Designing a nanobody against an Alistipes thioesterase

The target is a thioesterase family protein from Alistipes, possibly a single domain of it. The site is a patch of beta strands and an adjoining loop.

Target sequence: MARKTEIPIQKRFSDVDSFHHVNNVSQQMYFDVGKVDYYRRVLGEDVLFDRLRIITVATSTSYLGQIRLEDEIAVTTVASKVGNKSVTLAQQLIHTAADGSRRVCSESTSVMVAFDFAAQQAVPVPDAWRKRMLGDGTDSSHSR

Starting nanobody: EVQLVESGGGLVQAGGSLRLSCVASGIGANLDVMAWYRQPPGNERDWVATIPDDITMYADSVKGRFTVSRDNAKNTLYLQMNSLEPEDTATYYCWDIDEDIWGQGTLVTVSS

Residues are numbered sequentially along each chain, without an antibody numbering scheme. All structures and binding effects here are computed, not measured. Each step mutates the working design, the best so far, and is compared with it.

Step 1 is V33→E/M57→N. The binder's V33, in CDR1, rests against target K81, and its M57, in CDR2, lies across the target's A58, T59, S60, T109 and V111. Predicted affinity decreases sharply. The variant cannot be placed reliably, perhaps because a short, polar asparagine covers the strands poorly, though V33→E may share the blame.

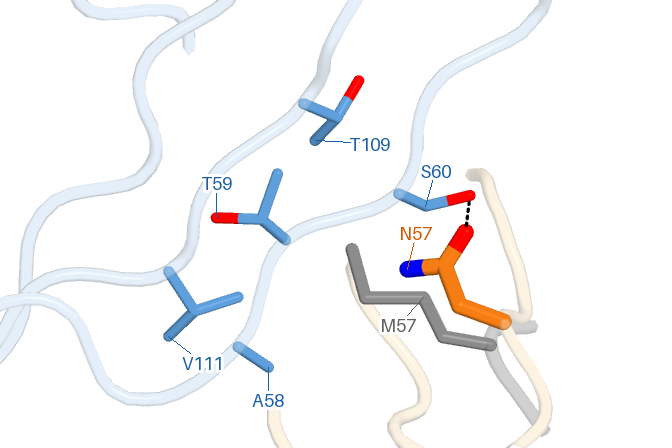
M57→N beside target A58, T59, S60, T109 and V111, with the old side chain gray, the new one orange and target residues blue. Only one of the repeated predictions is pictured each time, with dashes for its possible hydrogen bonds; some don't hold up in repeat predictions, and the text doesn't count them.

Step 2, D98→G/E99→D, alters CDR3. D98 sits against target G83 and N84 and hydrogen-bonds to S86 and the backbone of N84, K85 and S86, while E99 grazes N84 and K85. The variant ranks far lower, and its placement is uncertain. Glycine has no side chain to accept those bonds, a likely cause.

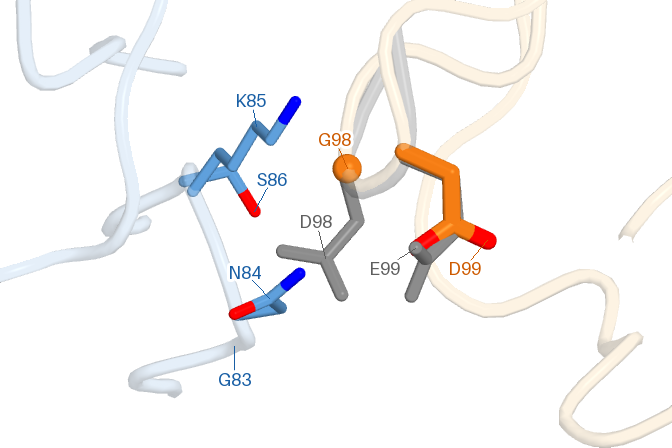
D98→G/E99→D overlaid on the earlier pose, near target G83 to S86.

Step 3, D32→T/D98→F, changes a CDR1 neighbor of target K81 and the same loop-binding aspartate. Predicted binding is greatly reduced. No dependable complex emerges; phenylalanine is bulky and presumably cannot satisfy the loop's backbone NH groups.

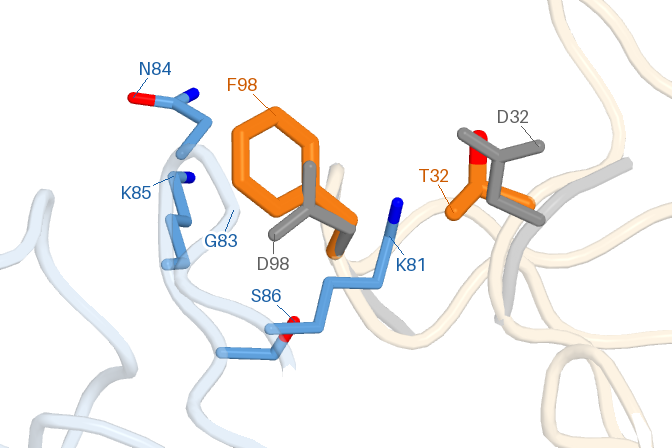
D32→T/D98→F overlaid on the earlier pose, near target K81 and G83 to S86.

Step 4 is M57→Q/D100→M. M57 spans the target strands, whereas D100, in CDR3, only brushes target K85 and A122. This pair is predicted to weaken binding. The binding mode is unclear, but glutamine nearly matches methionine in length, hinting that nonpolar character matters at 57.

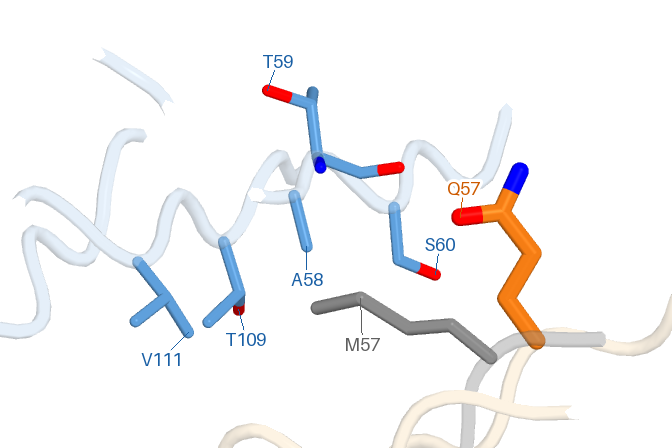
M57→Q beside target A58, T59, S60, T109 and V111.

Step 5, D53→R/D98→S, replaces a CDR2 residue lightly touching target S80 and K81, along with the aspartate at the loop. Predicted affinity falls steeply, and the model finds no convincing arrangement. Serine lacks aspartate's reach and charge, and arginine may be repelled by K81.

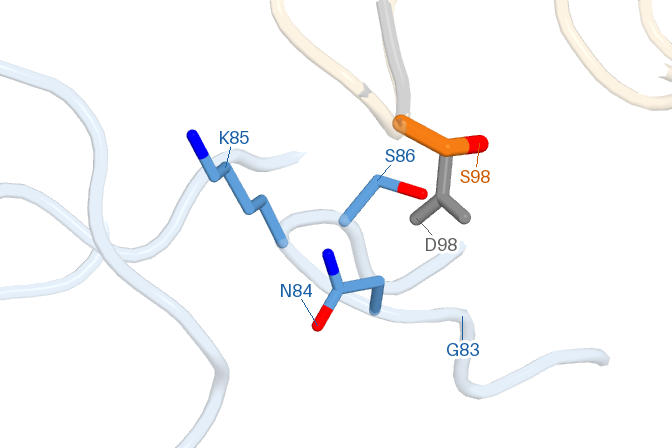
D98→S overlaid on the earlier pose, near target G83 to S86.

Step 6 is I55→K/D100→Y. I55, in CDR2, just reaches target T109, and D100 skims K85 and A122. The variant ranks higher and becomes the working design. Y100 lies against target V113, F115 and A122, while K55 only grazes E107. The binder's E99 also settles against N84 and gains a backbone hydrogen bond to K85. An aromatic ring covering a hydrophobic patch is the likelier source of the gain, although neither mutation is tested alone.

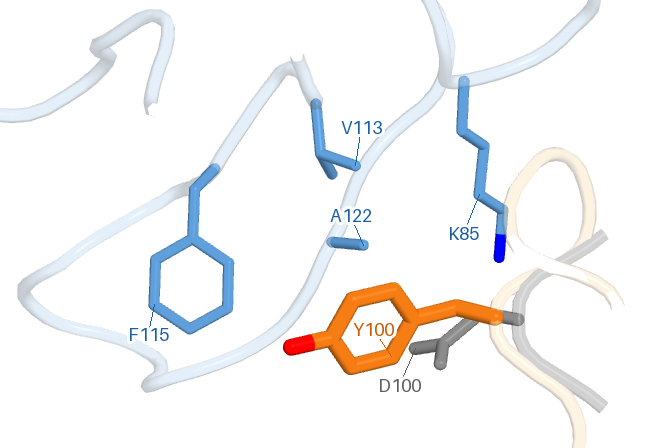
D100→Y with target K85, V113, F115 and A122.

Step 7, M57→E/I97→L, changes the methionine over the strands and a CDR3 isoleucine resting on target V57 and V111. It is predicted to weaken binding greatly. L97 keeps both partners, but E57 retains only S60, to which it hydrogen-bonds, and the binder's P52 loses V111. One polar bond probably cannot repay the loss of broad packing.

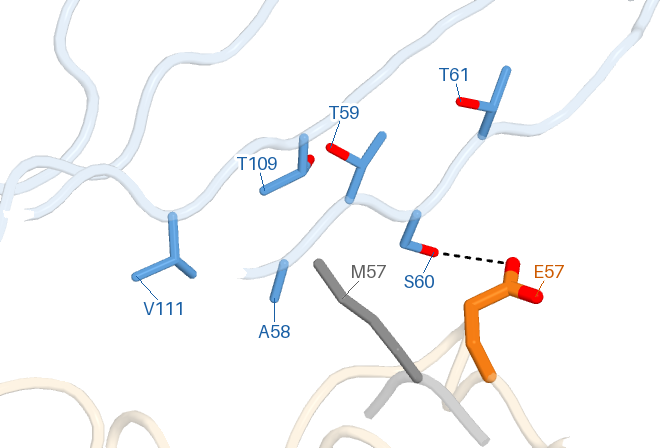
M57→E with target A58 to T61, T109 and V111.

Step 8 is W95→I/D98→T. The binder's W95 leans on target V57, and D98 holds the loop. Predicted binding is much reduced, with no trustworthy structure to inspect. Threonine lacks the carboxylate and isoleucine the broad ring, so either could be responsible.

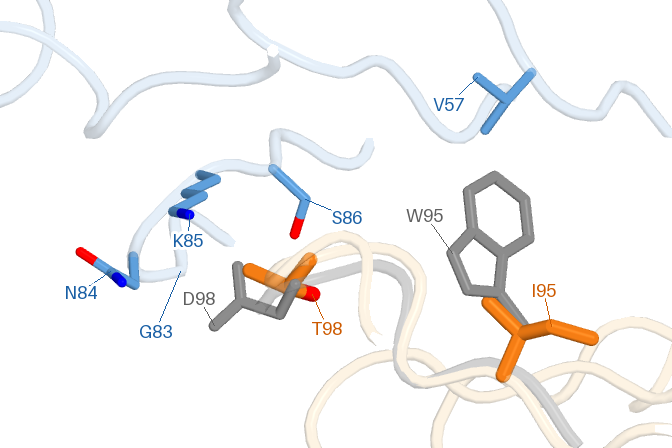
W95→I/D98→T overlaid on the earlier pose, near target V57 and G83 to S86.

In step 9, K55→H/E99→Y, the lysine being replaced is marginally in contact with target E107, and the glutamate hydrogen-bonds to N84 and, through its backbone, to K85. The variant ranks far lower. Its position is unresolved, though tyrosine may suit this polar loop less well than an acid.

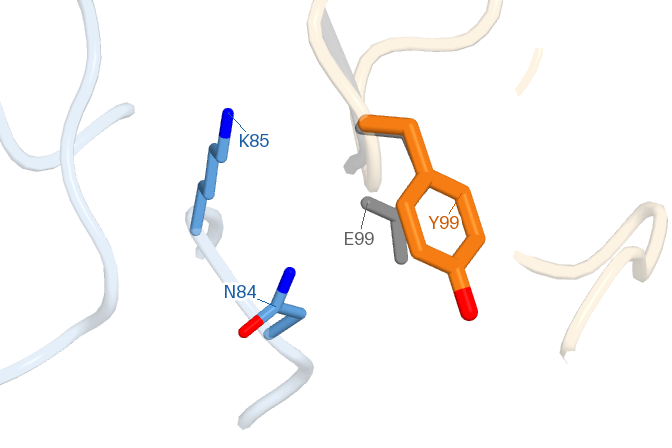
E99→Y overlaid on the earlier pose, near target N84 and K85.

Step 10, W95→I/Y100→F, trims the binder's contacts with target V57 and with the V113, F115 and A122 patch, in the sense that both side chains become smaller. Predicted affinity decreases markedly. I95 makes no lasting contact, and F100 keeps V113 and A122 but loses F115. Other contacts shift too, including the loss of binder D32 against K81. Isoleucine seems too small to stand in for tryptophan.

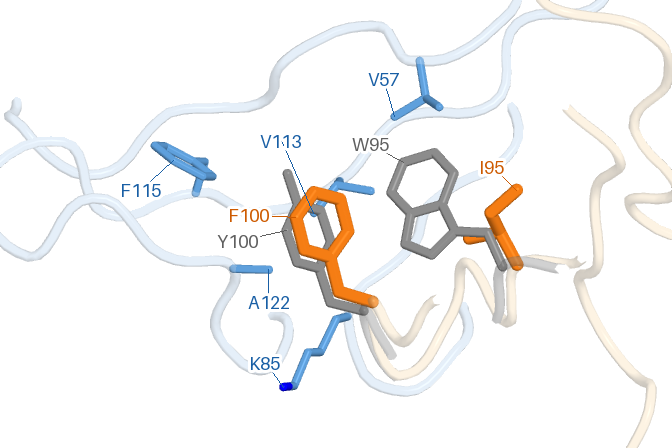
W95→I/Y100→F with target V57, K85, V113, F115 and A122.

Step 11, D98→E/Y100→F, lengthens the acid at the target loop and removes the hydroxyl from the ring on the hydrophobic patch. Predicted binding is again greatly reduced. E98 still hydrogen-bonds to the loop, and E99 gains a salt bridge to K85, but F100 retains only F115 and binder D32 loses its salt bridge to K81. The longer acid may displace the nanobody, or the hydroxyl may matter.

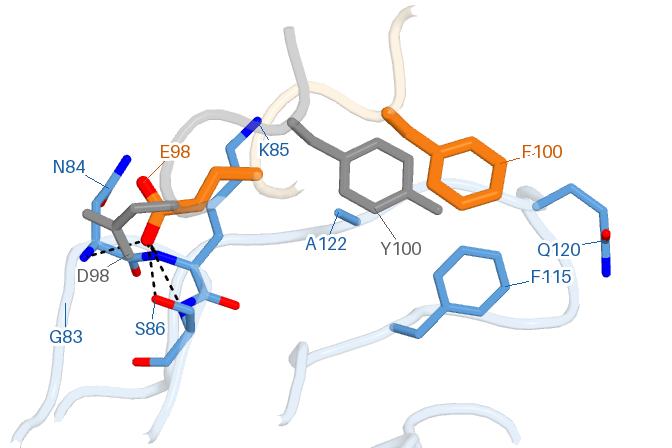
D98→E/Y100→F with target G83 to S86, F115, Q120 and A122.

Step 12 is P52→Q/I97→L. P52, in CDR2, sits on target T109 and V111, and I97 on V57 and V111. The result ranks far lower. L97 keeps its partners, but Q52 only skims T88, T109 and V111, and binder M57 loses A58 and T59. Glutamine may unsettle CDR2, although leucine, also present in step 7, remains a suspect.

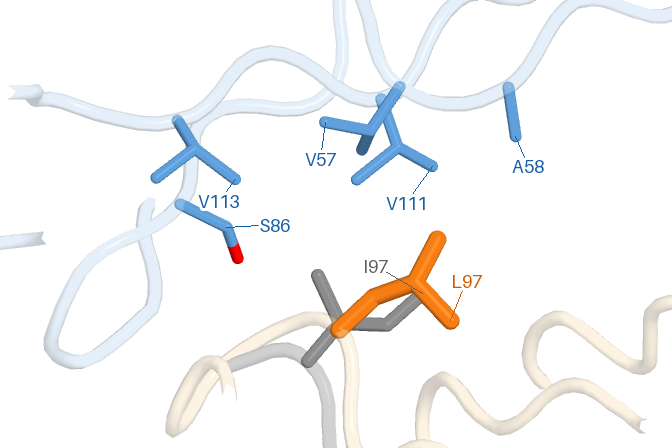
I97→L with target V57, A58, S86, V111 and V113.

Step 13, I97→T/Y100→T, replaces the binder residues covering target V57, V111, V113, F115 and A122. Predicted affinity drops heavily. No reliable complex is found, plausibly because small, polar threonines leave this hydrophobic surface uncovered.

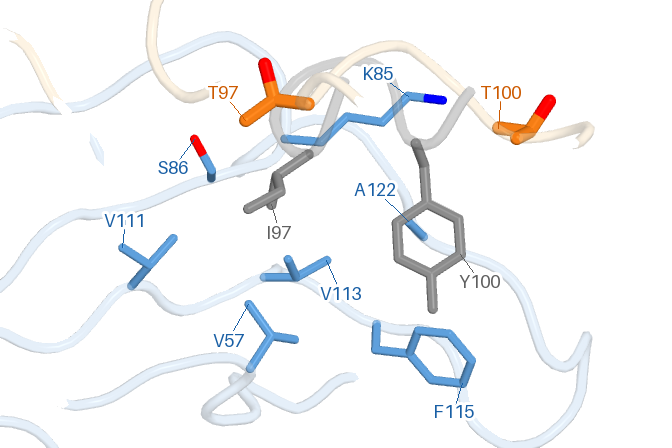
I97→T/Y100→T overlaid on the earlier pose, near target V57, V111, V113, F115 and A122.

Step 14 is D32→S/I97→V. D32 forms a salt bridge with target K81, and I97 meets V57 and V111. The pair is predicted to strengthen binding and is carried forward. S32 makes a backbone hydrogen bond to K81, while V97 lightly touches V57, V111 and V113. These contacts do not explain the gain, though valine does preserve isoleucine's nonpolar, beta-branched character.

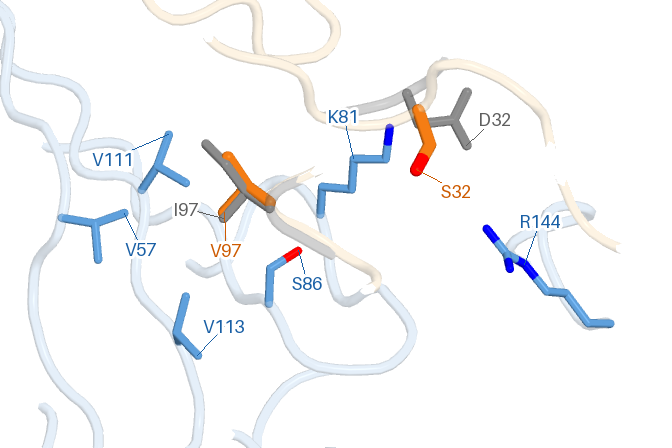
D32→S/I97→V with target V57, K81, S86, V111 and V113.

Step 15, T50→V/P52→V, changes CDR2 residues resting on target A58 and V111, respectively. Predicted affinity increases, and both valines join the working design. V50 only brushes A58 and V111, V52 lies against K81, and S32 loses its hydrogen bond. Compact nonpolar side chains may seat CDR2 better, but the contacts give no clear reason.

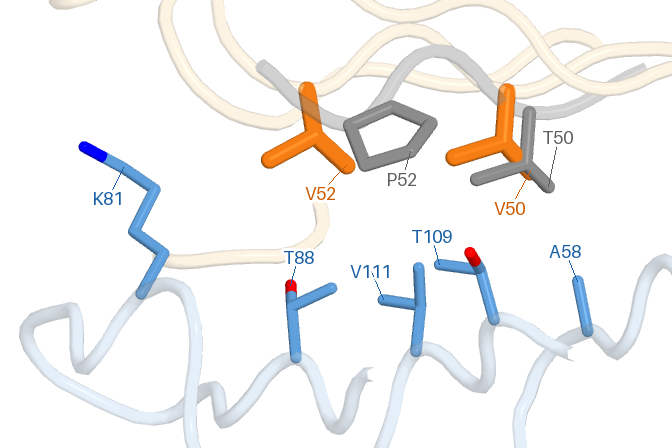
T50→V/P52→V with target A58, K81, T88, T109 and V111.

Step 16 is V50→W/D53→Q. V50 is in light contact with target A58 and V111, and D53 now forms a salt bridge with K81. The variant ranks far lower. W50 presses on A58, and Q53 hydrogen-bonds to S80 and touches K81 without pairing charges. The binder's framework residues Y37 and W47 lose a hydrogen bond to the V57 backbone and contact with A58, respectively. Tryptophan may wedge the surfaces apart, and the lost charge may add to the cost.

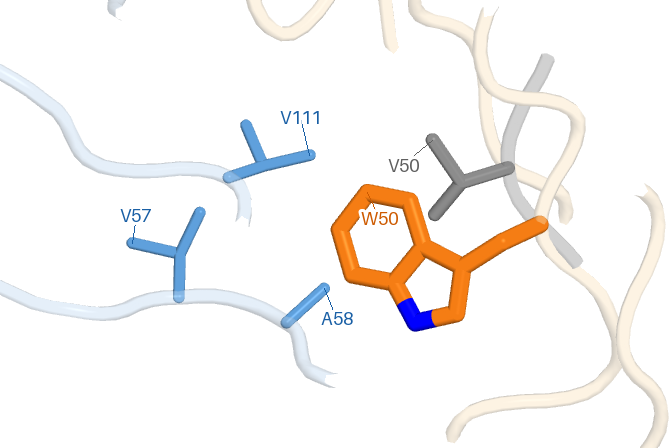
V50→W with target V57, A58 and V111.

The best design comes from step 15 and carries D32→S/T50→V/P52→V/I55→K/I97→V/D100→Y. It ranks far higher than the start, and its predicted interface is confident.

Final nanobody: EVQLVESGGGLVQAGGSLRLSCVASGIGANLSVMAWYRQPPGNERDWVAVIVDDKTMYADSVKGRFTVSRDNAKNTLYLQMNSLEPEDTATYYCWDVDEYIWGQGTLVTVSS

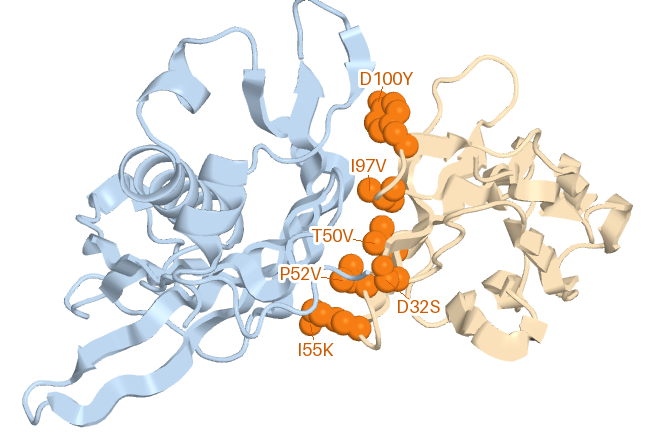
The final complex, with the target pale blue, the binder pale orange and side chains that differ from the start as orange spheres.

What does this target want? Because the mutations come in pairs, each preference is an inference. The predictions favor aspartate at binder position 98, hydrogen-bonded to the target's N84 to S86 loop, with glutamate at 99 beside N84. Over the target strands, they favor methionine at 57 across A58 to S60, T109 and V111, tryptophan at 95 on V57, and tyrosine at 100 on V113 and A122. Compact valines suit 50, 52 and 97, leaving framework Y37 and W47 against target V57 and A58. An acid at 53 pairs with target K81, whereas the one at 32 appears dispensable.

The predictions argue against replacing the binder's D98, even with glutamate, and against polar side chains at 57. Isoleucine at 95, leucine at 97, phenylalanine at 100 and a bulky ring at 50 are also best avoided, as each appears only in variants that rank far lower.